Reading an antibody interface with TonB

The starting design is an antibody Fv whose heavy and light chains both rest against the target, protein TonB from Marinobacter.

Starting design: VH: QVQLVQSGAEVKKPGASVKVSCKASGYTFTNYYINWMRQAPGQGLEWMGWIAPNNGGTTYADKFQGRVTFTLDTSISTAYMELSRLRSDDTAVYYCARSSSSGKGGLLYWGQGTLVTVSS VL: DVVMTQSPLSLPVTLGQPASISCRSSQSLLTYFGRSLLHWYLQKPGQSPQLLIYLASNRFSGVPDRFSGSGSGTDFTLKISRVEAEDVGVYYCMQNLYKPYTFGQGTKLEIK

Target: MEKGPEQEAAGEEADNEDSQDAVELKNAGNSADVDSYLSKLSRHLARYYEYPRRARRLGQQGTPVIVFEFNRAGELIDHSLRDSSGHELLDDAAREMLTQAAPLPEVPDDMRGNTFTYALPVRFSLR

Predicted complex (target, then binder):
Amino acid sequence: MEKGPEQEAAGEEADNEDSQDAVELKNAGNSADVDSYLSKLSRHLARYYEYPRRARRLGQQGTPVIVFEFNRAGELIDHSLRDSSGHELLDDAAREMLTQAAPLPEVPDDMRGNTFTYALPVRFSLR
Amino acid sequence: QVQLVQSGAEVKKPGASVKVSCKASGYTFTNYYINWMRQAPGQGLEWMGWIAPNNGGTTYADKFQGRVTFTLDTSISTAYMELSRLRSDDTAVYYCARSSSSGKGGLLYWGQGTLVTVSS
Amino acid sequence: DVVMTQSPLSLPVTLGQPASISCRSSQSLLTYFGRSLLHWYLQKPGQSPQLLIYLASNRFSGVPDRFSGSGSGTDFTLKISRVEAEDVGVYYCMQNLYKPYTFGQGTKLEIK
């Protein structure tokens, strides 16, 4: 499969030290506000979760971890795979879930920051 | 092949509205944003906003807030831009362009443009 | 709004000679991941804009390797190592990190 400008090559990682403006979401407010937002974000993302049929047929399992950056309006800015599941199909599915879920829920005014980062584990397991 | 095909040229009087269509093919319509830009004759490009076909969410540039509306008909993979209360300085070529919901690819696929002329 | 300033705005070039276009952003375009959300477009006469370079330095598929992009943060450069007749048109830089997305004023490249 060709990788175009709208897709990230498998296994690519970014240097986290290059951005000074992003706020880790857990630090953007008090614990109650952060937990409330994370609950909303989790419900929203769950709507776009999909176990790839081919990966399920092949018995592939794992938990890729995607780090992503988004703004107050919920617009996804950028993302990168931090931890591979060991399976390209599952790693791609995690990225696809995130990109299909954008725009994400708006960040409430009570939370501070212009852009936010969050590390999302996406679990793929078979019974 | 990704393709965006826009509706034909329009001539309007000041005060009227115009609705430009952008029909998408060659990809899953709900996976990507549709952006709208315009370009006045001999001038540069101006972004107007985007619409997210997955949930209908919109963002409008402040300059157009209140005058522009983006809508969709997902059954025919078509996006629409409606601009109301037209003025002579709204004369421009209007473009739609696809972008990913992440900004990494910019505005990769563009429609052919729709000339809207506003004159008395 | 993020202001994108291009220089020069008019660029007459002799065939086969190099060309260079500067783009400066009023704010840093770096993401948390170290990518700059800065893209270069060419609008040939009578056509829609077409992507040349994405993320400051990545050449889009099918774009000749005489085109290259460089820069990070606020200062960016597009270079054409040897200008050909088909390169005529208006070049735009564009940022999509902050809303509204904004374009530079355009640089009109023409053969003198």

However believable, the structures and binding effects described here are computed, not measured. Numbering runs sequentially along each chain rather than following an antibody scheme.

Heavy Y33, W50, A52 and N55 gather around target P103. Heavy R98 forms a salt bridge with target E6, as do heavy K104 and light R35 with target E8. Light F33 lies across target strand residues V67, F68 and D78 through S80, while the backbone of light Y32 hydrogen-bonds to target E69. Light Y101 makes a hydrogen bond to target E75.

What happens when heavy K104P and light R35K are made together?

Prediction: The calculation favors the pair, and this design becomes the incumbent, the best so far and the base for further mutations. Both positions give up their salt bridges to target E8. The proline lies against target I77, while light K35 keeps a salt bridge to target D78. Proline may steady the third heavy loop, though neither mutation can be credited alone.

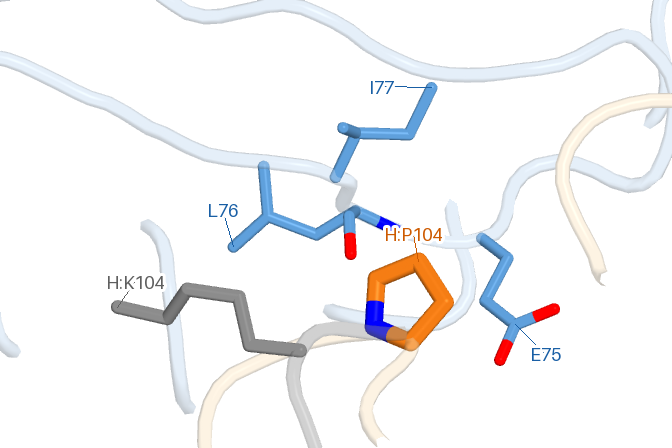
Heavy K104P near target E75, L76 and I77, with the old side chain gray, the new one orange and the target's residues blue. Dashes in these pictures mark polar contacts in a single prediction; the description keeps to bonds found in a majority of the models.

How does the incumbent respond to heavy P104T with light Y32E?

Prediction: The effect is strongly negative, and the incumbent stays. The proline touched target I77 and the tyrosine target T117, but the new design cannot be placed reliably. A looser loop, or a negative charge near target E69, could be responsible.

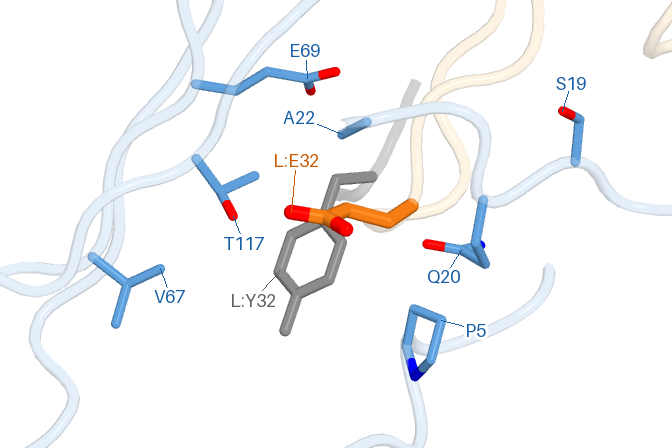
Light Y32E, overlaid on the earlier pose, near target V67, E69 and T117.

What about light Y32F and light F33L?

Prediction: This design is heavily disfavored, and no trustworthy pose emerges. Light Y32, which met target E69 and T117, loses its hydroxyl. Light F33 loses the ring that covered target V67 through E69 and D78 through S80. Leucine may fit that broad surface poorly, but the two effects cannot be separated.

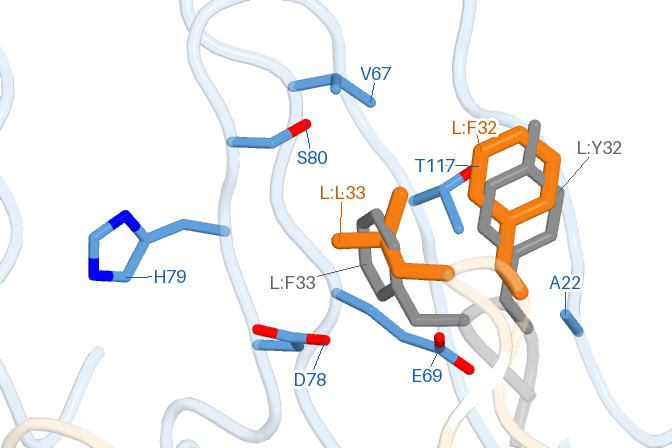
Light Y32F and F33L beside target V67, E69, D78, S80 and T117.

Where do light L37I and light Y101K take the design?

Prediction: The predicted effect is positive, making this the incumbent. Light Y101 hydrogen-bonded to target N71 and E75, whereas lysine forms a salt bridge with E75. Light L37 touched target I77, but isoleucine finds no lasting partner. The charge pairing is a plausible source of the gain, although isoleucine could contribute by reshaping its loop.

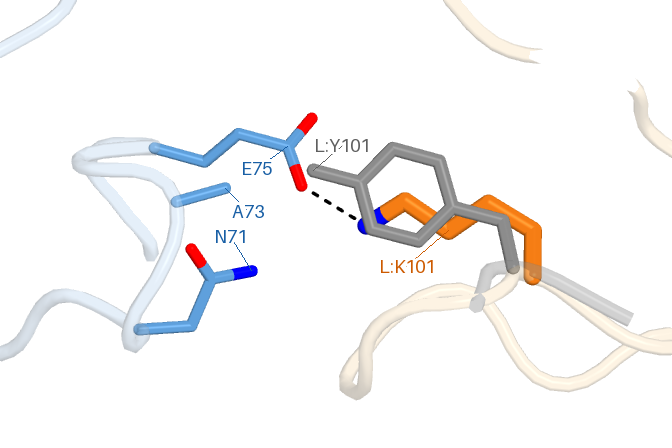
Light Y101K with target N71, A73 and E75.

Suppose heavy T58A accompanies light K101Y, which restores the tyrosine. What follows?

Prediction: The calculation disfavors this design, and it is set aside. The salt bridge to target E75 gives way to hydrogen bonds with target N71 and E75, while heavy position 58 has no stable target contact as either residue. The lost charge may be the cost.

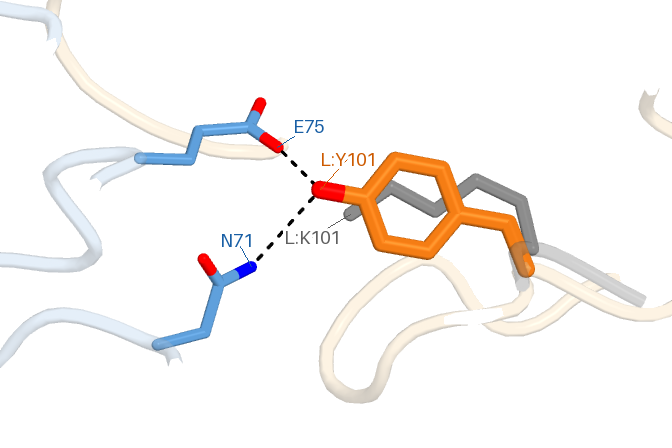
Light K101Y next to target N71 and E75.

What do light N58S and light K99L do?

Prediction: The effect is about neutral, so the incumbent remains. Light position 58 engages the target neither before nor after. Light K99 only grazed target A73 and E106; leucine settles against target N71 and A73, but the backbone hydrogen bond from light L97 to N71 disappears. Gain and loss may cancel.

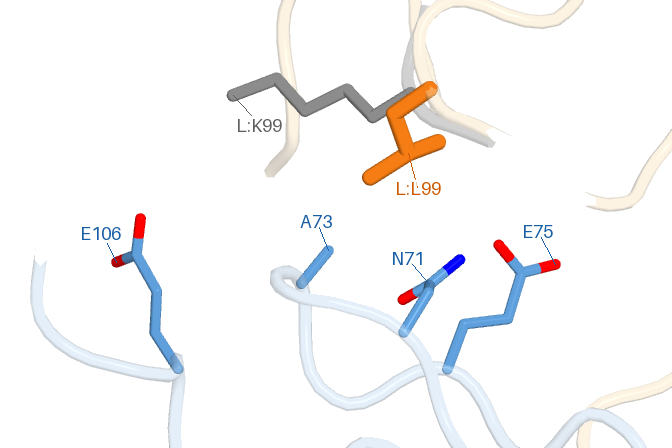
Light K99L among target N71, A73, E75 and E106.

How do heavy P104V, heavy G105A and light Y32L fare together?

Prediction: They are strongly disfavored. Valine only brushes target I77, where proline sat, although alanine gains contact with target E6. Light L32 keeps the backbone bond to target E69 and the contact with T117, but lacks the tyrosine's reach to target E17 and V67. Reduced packing in both loops may explain the drop.

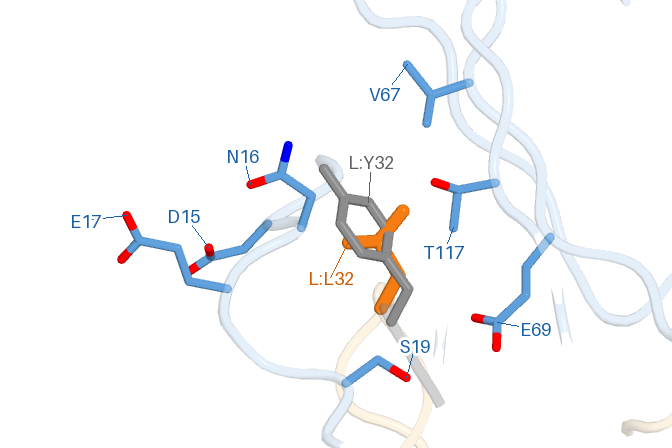
Light Y32L near target E17, V67, E69 and T117.

What if heavy T58A and light K101Y come with light P100R?

Prediction: The calculation favors this design, and all three mutations pass into the incumbent. Light Y101 trades the lysine's salt bridge for packing and a hydrogen bond at target E75. The other two mutations were disfavored without light P100R, so it makes the difference in this setting. Yet neither light position 100 nor heavy position 58 holds a target contact, before or after. The contacts leave the gain unexplained; altered loop shape or added positive charge near an acidic surface are possibilities.

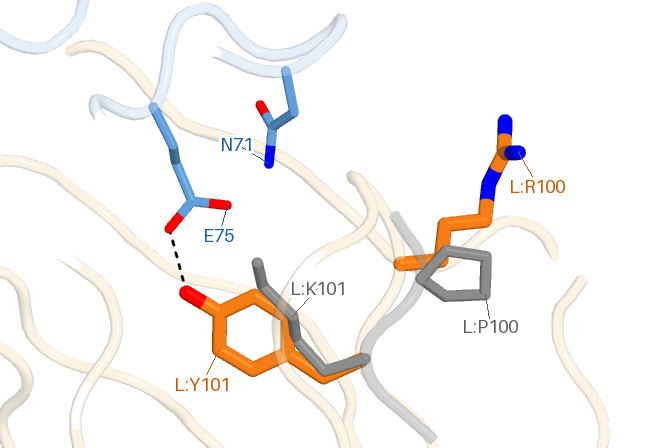
Light K101Y and P100R with target N71 and E75.

What comes of combining heavy P104T with light K99L?

Prediction: The predicted effect is large and negative. Threonine still touches target I77 but lacks proline's backbone constraint. In this incumbent, light K99 lies against target R72 and A73 and forms a salt bridge with E106. Leucine contacts target N71 and A73 without that bridge, and light L97 again loses its bond to N71. The earlier neutral design with K99L had no such bridge to lose, so either mutation could matter here.

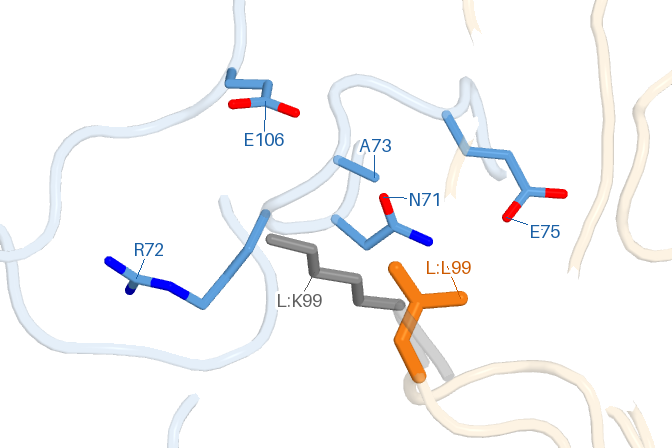
Light K99L beside target N71, R72, A73 and E106.

How does the calculation treat heavy G105S and light L30V?

Prediction: It finds little difference, and neither is kept. Valine preserves the leucine's contact with target S19. Heavy G105 merely skimmed target P5 and E6, and serine has no consistent partner, so little changes at the interface.

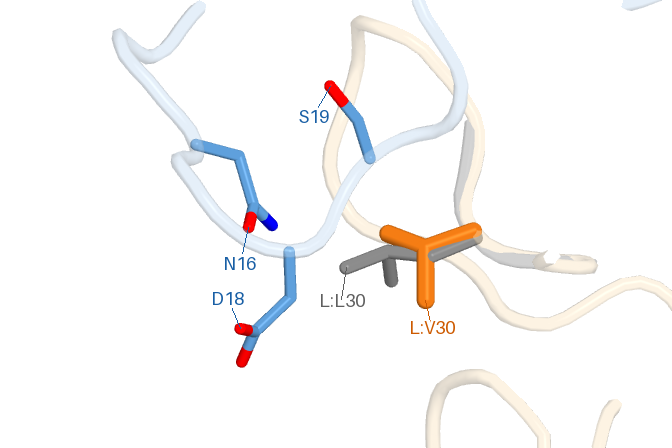
Light L30V near target N16, D18 and S19.

What happens when two glycines gain side chains, through heavy G103I and heavy G105R?

Prediction: The outcome is essentially unchanged, and the incumbent stands. Heavy G103 had only glancing contact with target E6, L76 and I77, whereas isoleucine leans on target D78. Arginine establishes no steady contact, even with target E6, which its glycine brushed. The pose shifts, perhaps accommodating the bulk without profiting from it.

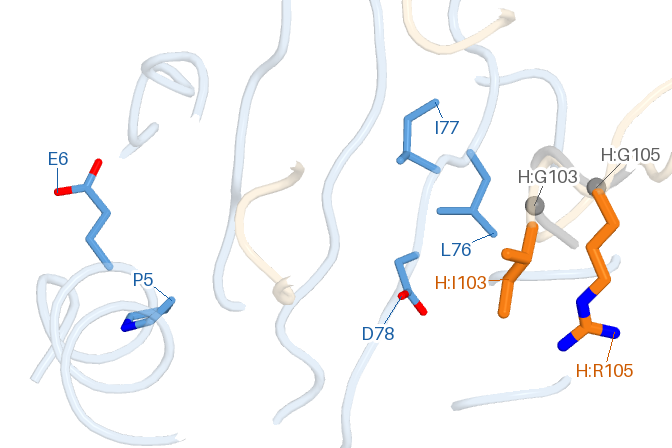
Heavy G103I and G105R with target P5, E6, L76, I77 and D78.

And heavy S100R with light F33V?

Prediction: The pair is sharply disfavored. Heavy S100 sat against target E6 and light F33 spanned the target strands, but no dependable pose shows what their replacements do. Valine is probably too small to stand in for the ring, though crowding by arginine may also contribute.

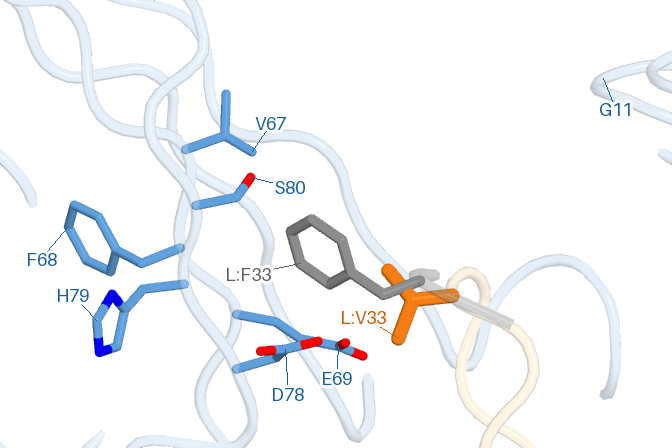
Light F33V with target V67, F68, E69, D78, H79 and S80.

What is the effect of light Q27Y and light G34H?

Prediction: It is roughly neutral, leaving the incumbent in place. Light Q27 scarcely reached target N114, light G34 had no regular partner, and neither replacement finds one. The pose moves and light Y32 picks up target V67, but both mutated positions appear peripheral.

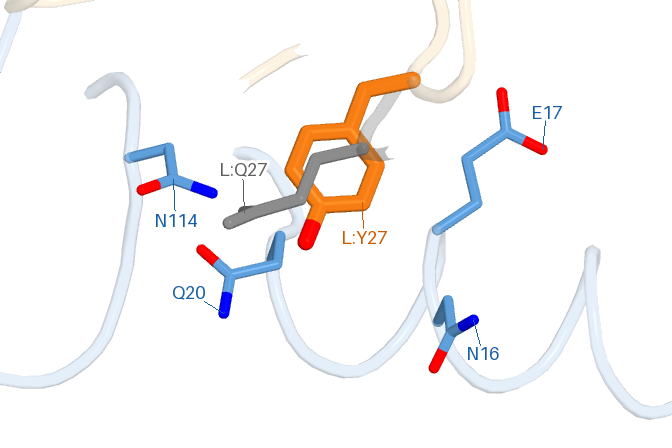
Light Q27Y near target N16, E17, Q20 and N114.

Where does a design with heavy P104I, light L30V and light Y32Q land?

Prediction: Its predicted effect is negative. Isoleucine makes only marginal contact with the proline's partner, target I77. Light V30 meets target S19 through a backbone hydrogen bond in place of packing. Glutamine retains the tyrosine's links to target E69 and T117 and adds A22. Since L30V was tolerated earlier, losing the proline or the aromatic ring is the likelier cause.

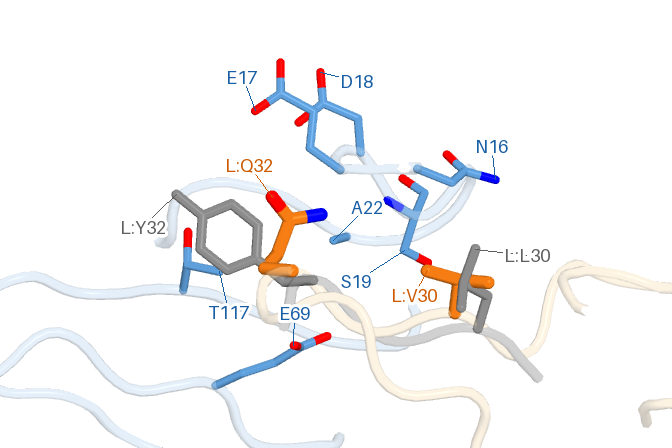
Light Y32Q and L30V beside target S19, A22, E69 and T117.

What should we expect from heavy S102T, heavy G105N and light Y98L?

Prediction: The calculation strongly disfavors them and settles on no convincing pose. Heavy S102 touched target T99, light Y98 touched target N114, and heavy G105 hardly engaged. Serine and arginine at heavy 105 appeared in neutral designs, which points tentatively to the other two mutations without clearing asparagine.

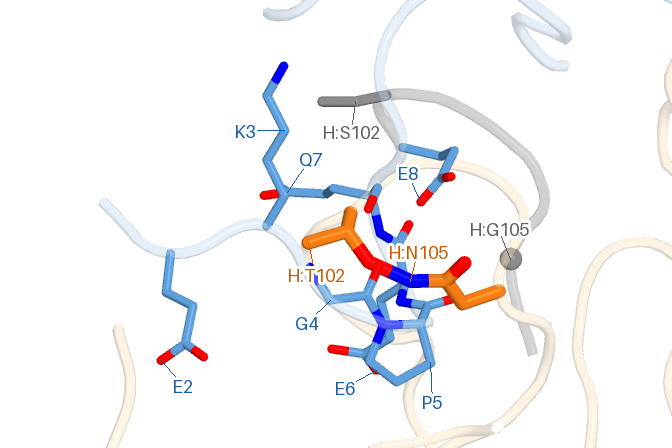
Heavy S102T and G105N, overlaid on the earlier pose, near target P5, E6, Q7 and E8.

How about heavy Y33V with heavy S101M?

Prediction: The design is neither favored nor disfavored, and is not adopted. Valine gives up the tyrosine's contacts with target E75 and P103. Methionine rests on target A102, which serine only approached, and heavy S102 and G103 gain contacts with target L76. These additions may offset the missing ring.

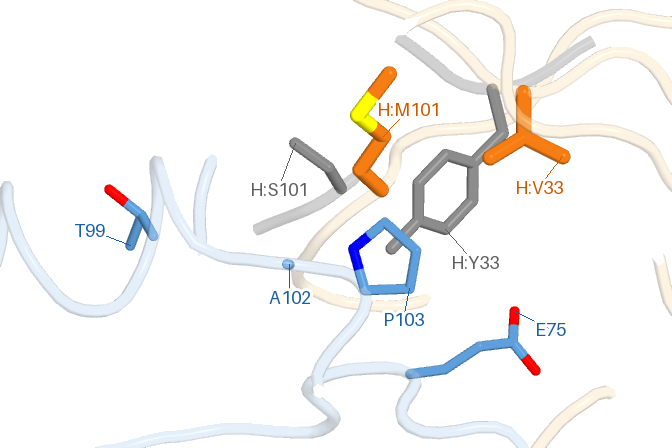
Heavy Y33V and S101M with target E75, T99, A102 and P103.

What results from light T31N, light F33L and light G34E?

Prediction: A strongly negative effect, with no reliable placement on the target. Light T31 lay against target I77, light F33 covered the strands, and light G34 had no fixed partner. Removing the ring again seems a likely cause, although glutamate may also be unwelcome near acidic target residues such as D78.

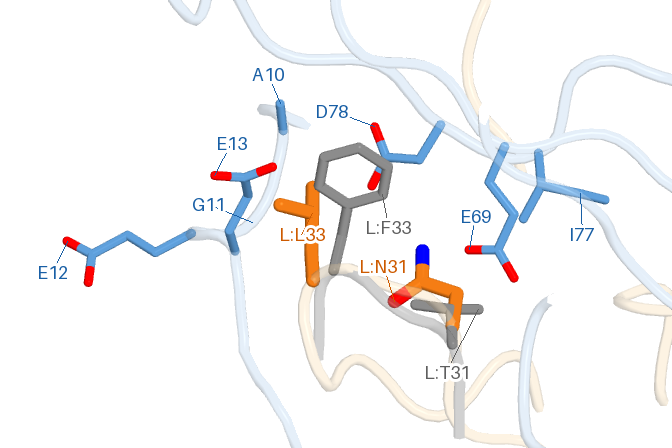
Light T31N and F33L, overlaid on the earlier pose, near target E69, I77 and D78.

The best design overall is the incumbent formed by heavy T58A, light P100R and light K101Y, and the calculation favors it over the start by a wide margin. It differs from the start by heavy T58A and K104P and light R35K, L37I and P100R, with light position 101 back to tyrosine. Its interface is modelled with confidence.

Final design: VH: QVQLVQSGAEVKKPGASVKVSCKASGYTFTNYYINWMRQAPGQGLEWMGWIAPNNGGATYADKFQGRVTFTLDTSISTAYMELSRLRSDDTAVYYCARSSSSGPGGLLYWGQGTLVTVSS VL: DVVMTQSPLSLPVTLGQPASISCRSSQSLLTYFGKSILHWYLQKPGQSPQLLIYLASNRFSGVPDRFSGSGSGTDFTLKISRVEAEDVGVYYCMQNLYKRYTFGQGTKLEIK

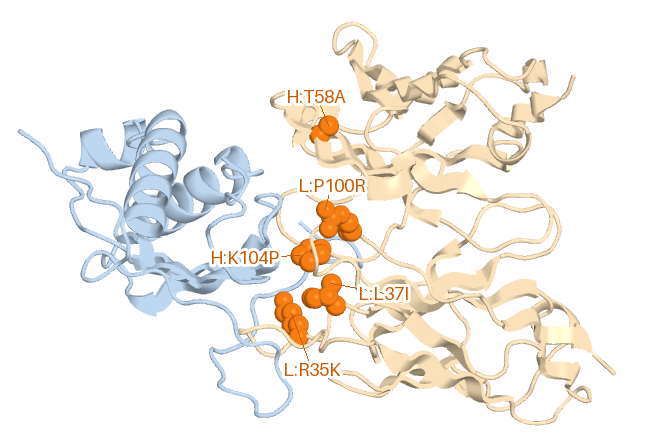
The whole final complex, with the target pale blue, the binder pale orange and side chains that differ from the start as orange spheres.

What, then, does this target want from a binder? The predictions favor phenylalanine at light 33 across the target strands, tyrosine at light 32 beside target E69 and T117, and proline at heavy 104 against target I77. Every design replacing one of these is disfavored, though always alongside other mutations. Smaller hydrophobic side chains are not safe substitutes for the rings.

Around that core, the favored design meets target acids with well-placed partners: heavy R98 for E6, light K35 for D78 and light K99 for E106. Target E75 takes lysine at light 101, or tyrosine when arginine occupies light 100. Heavy Y33 and W50 supply aromatic surface for target P103, although losing Y33 is tolerated alongside heavy S101M.

The predictions show no advantage in the bulkier residues tried at heavy 103 and 105 or light 27 and 34. They argue for caution with acidic side chains in the first light loop and with changes at heavy S102 and light Y98, and above all for preserving the light-chain aromatic pair and the heavy-chain proline.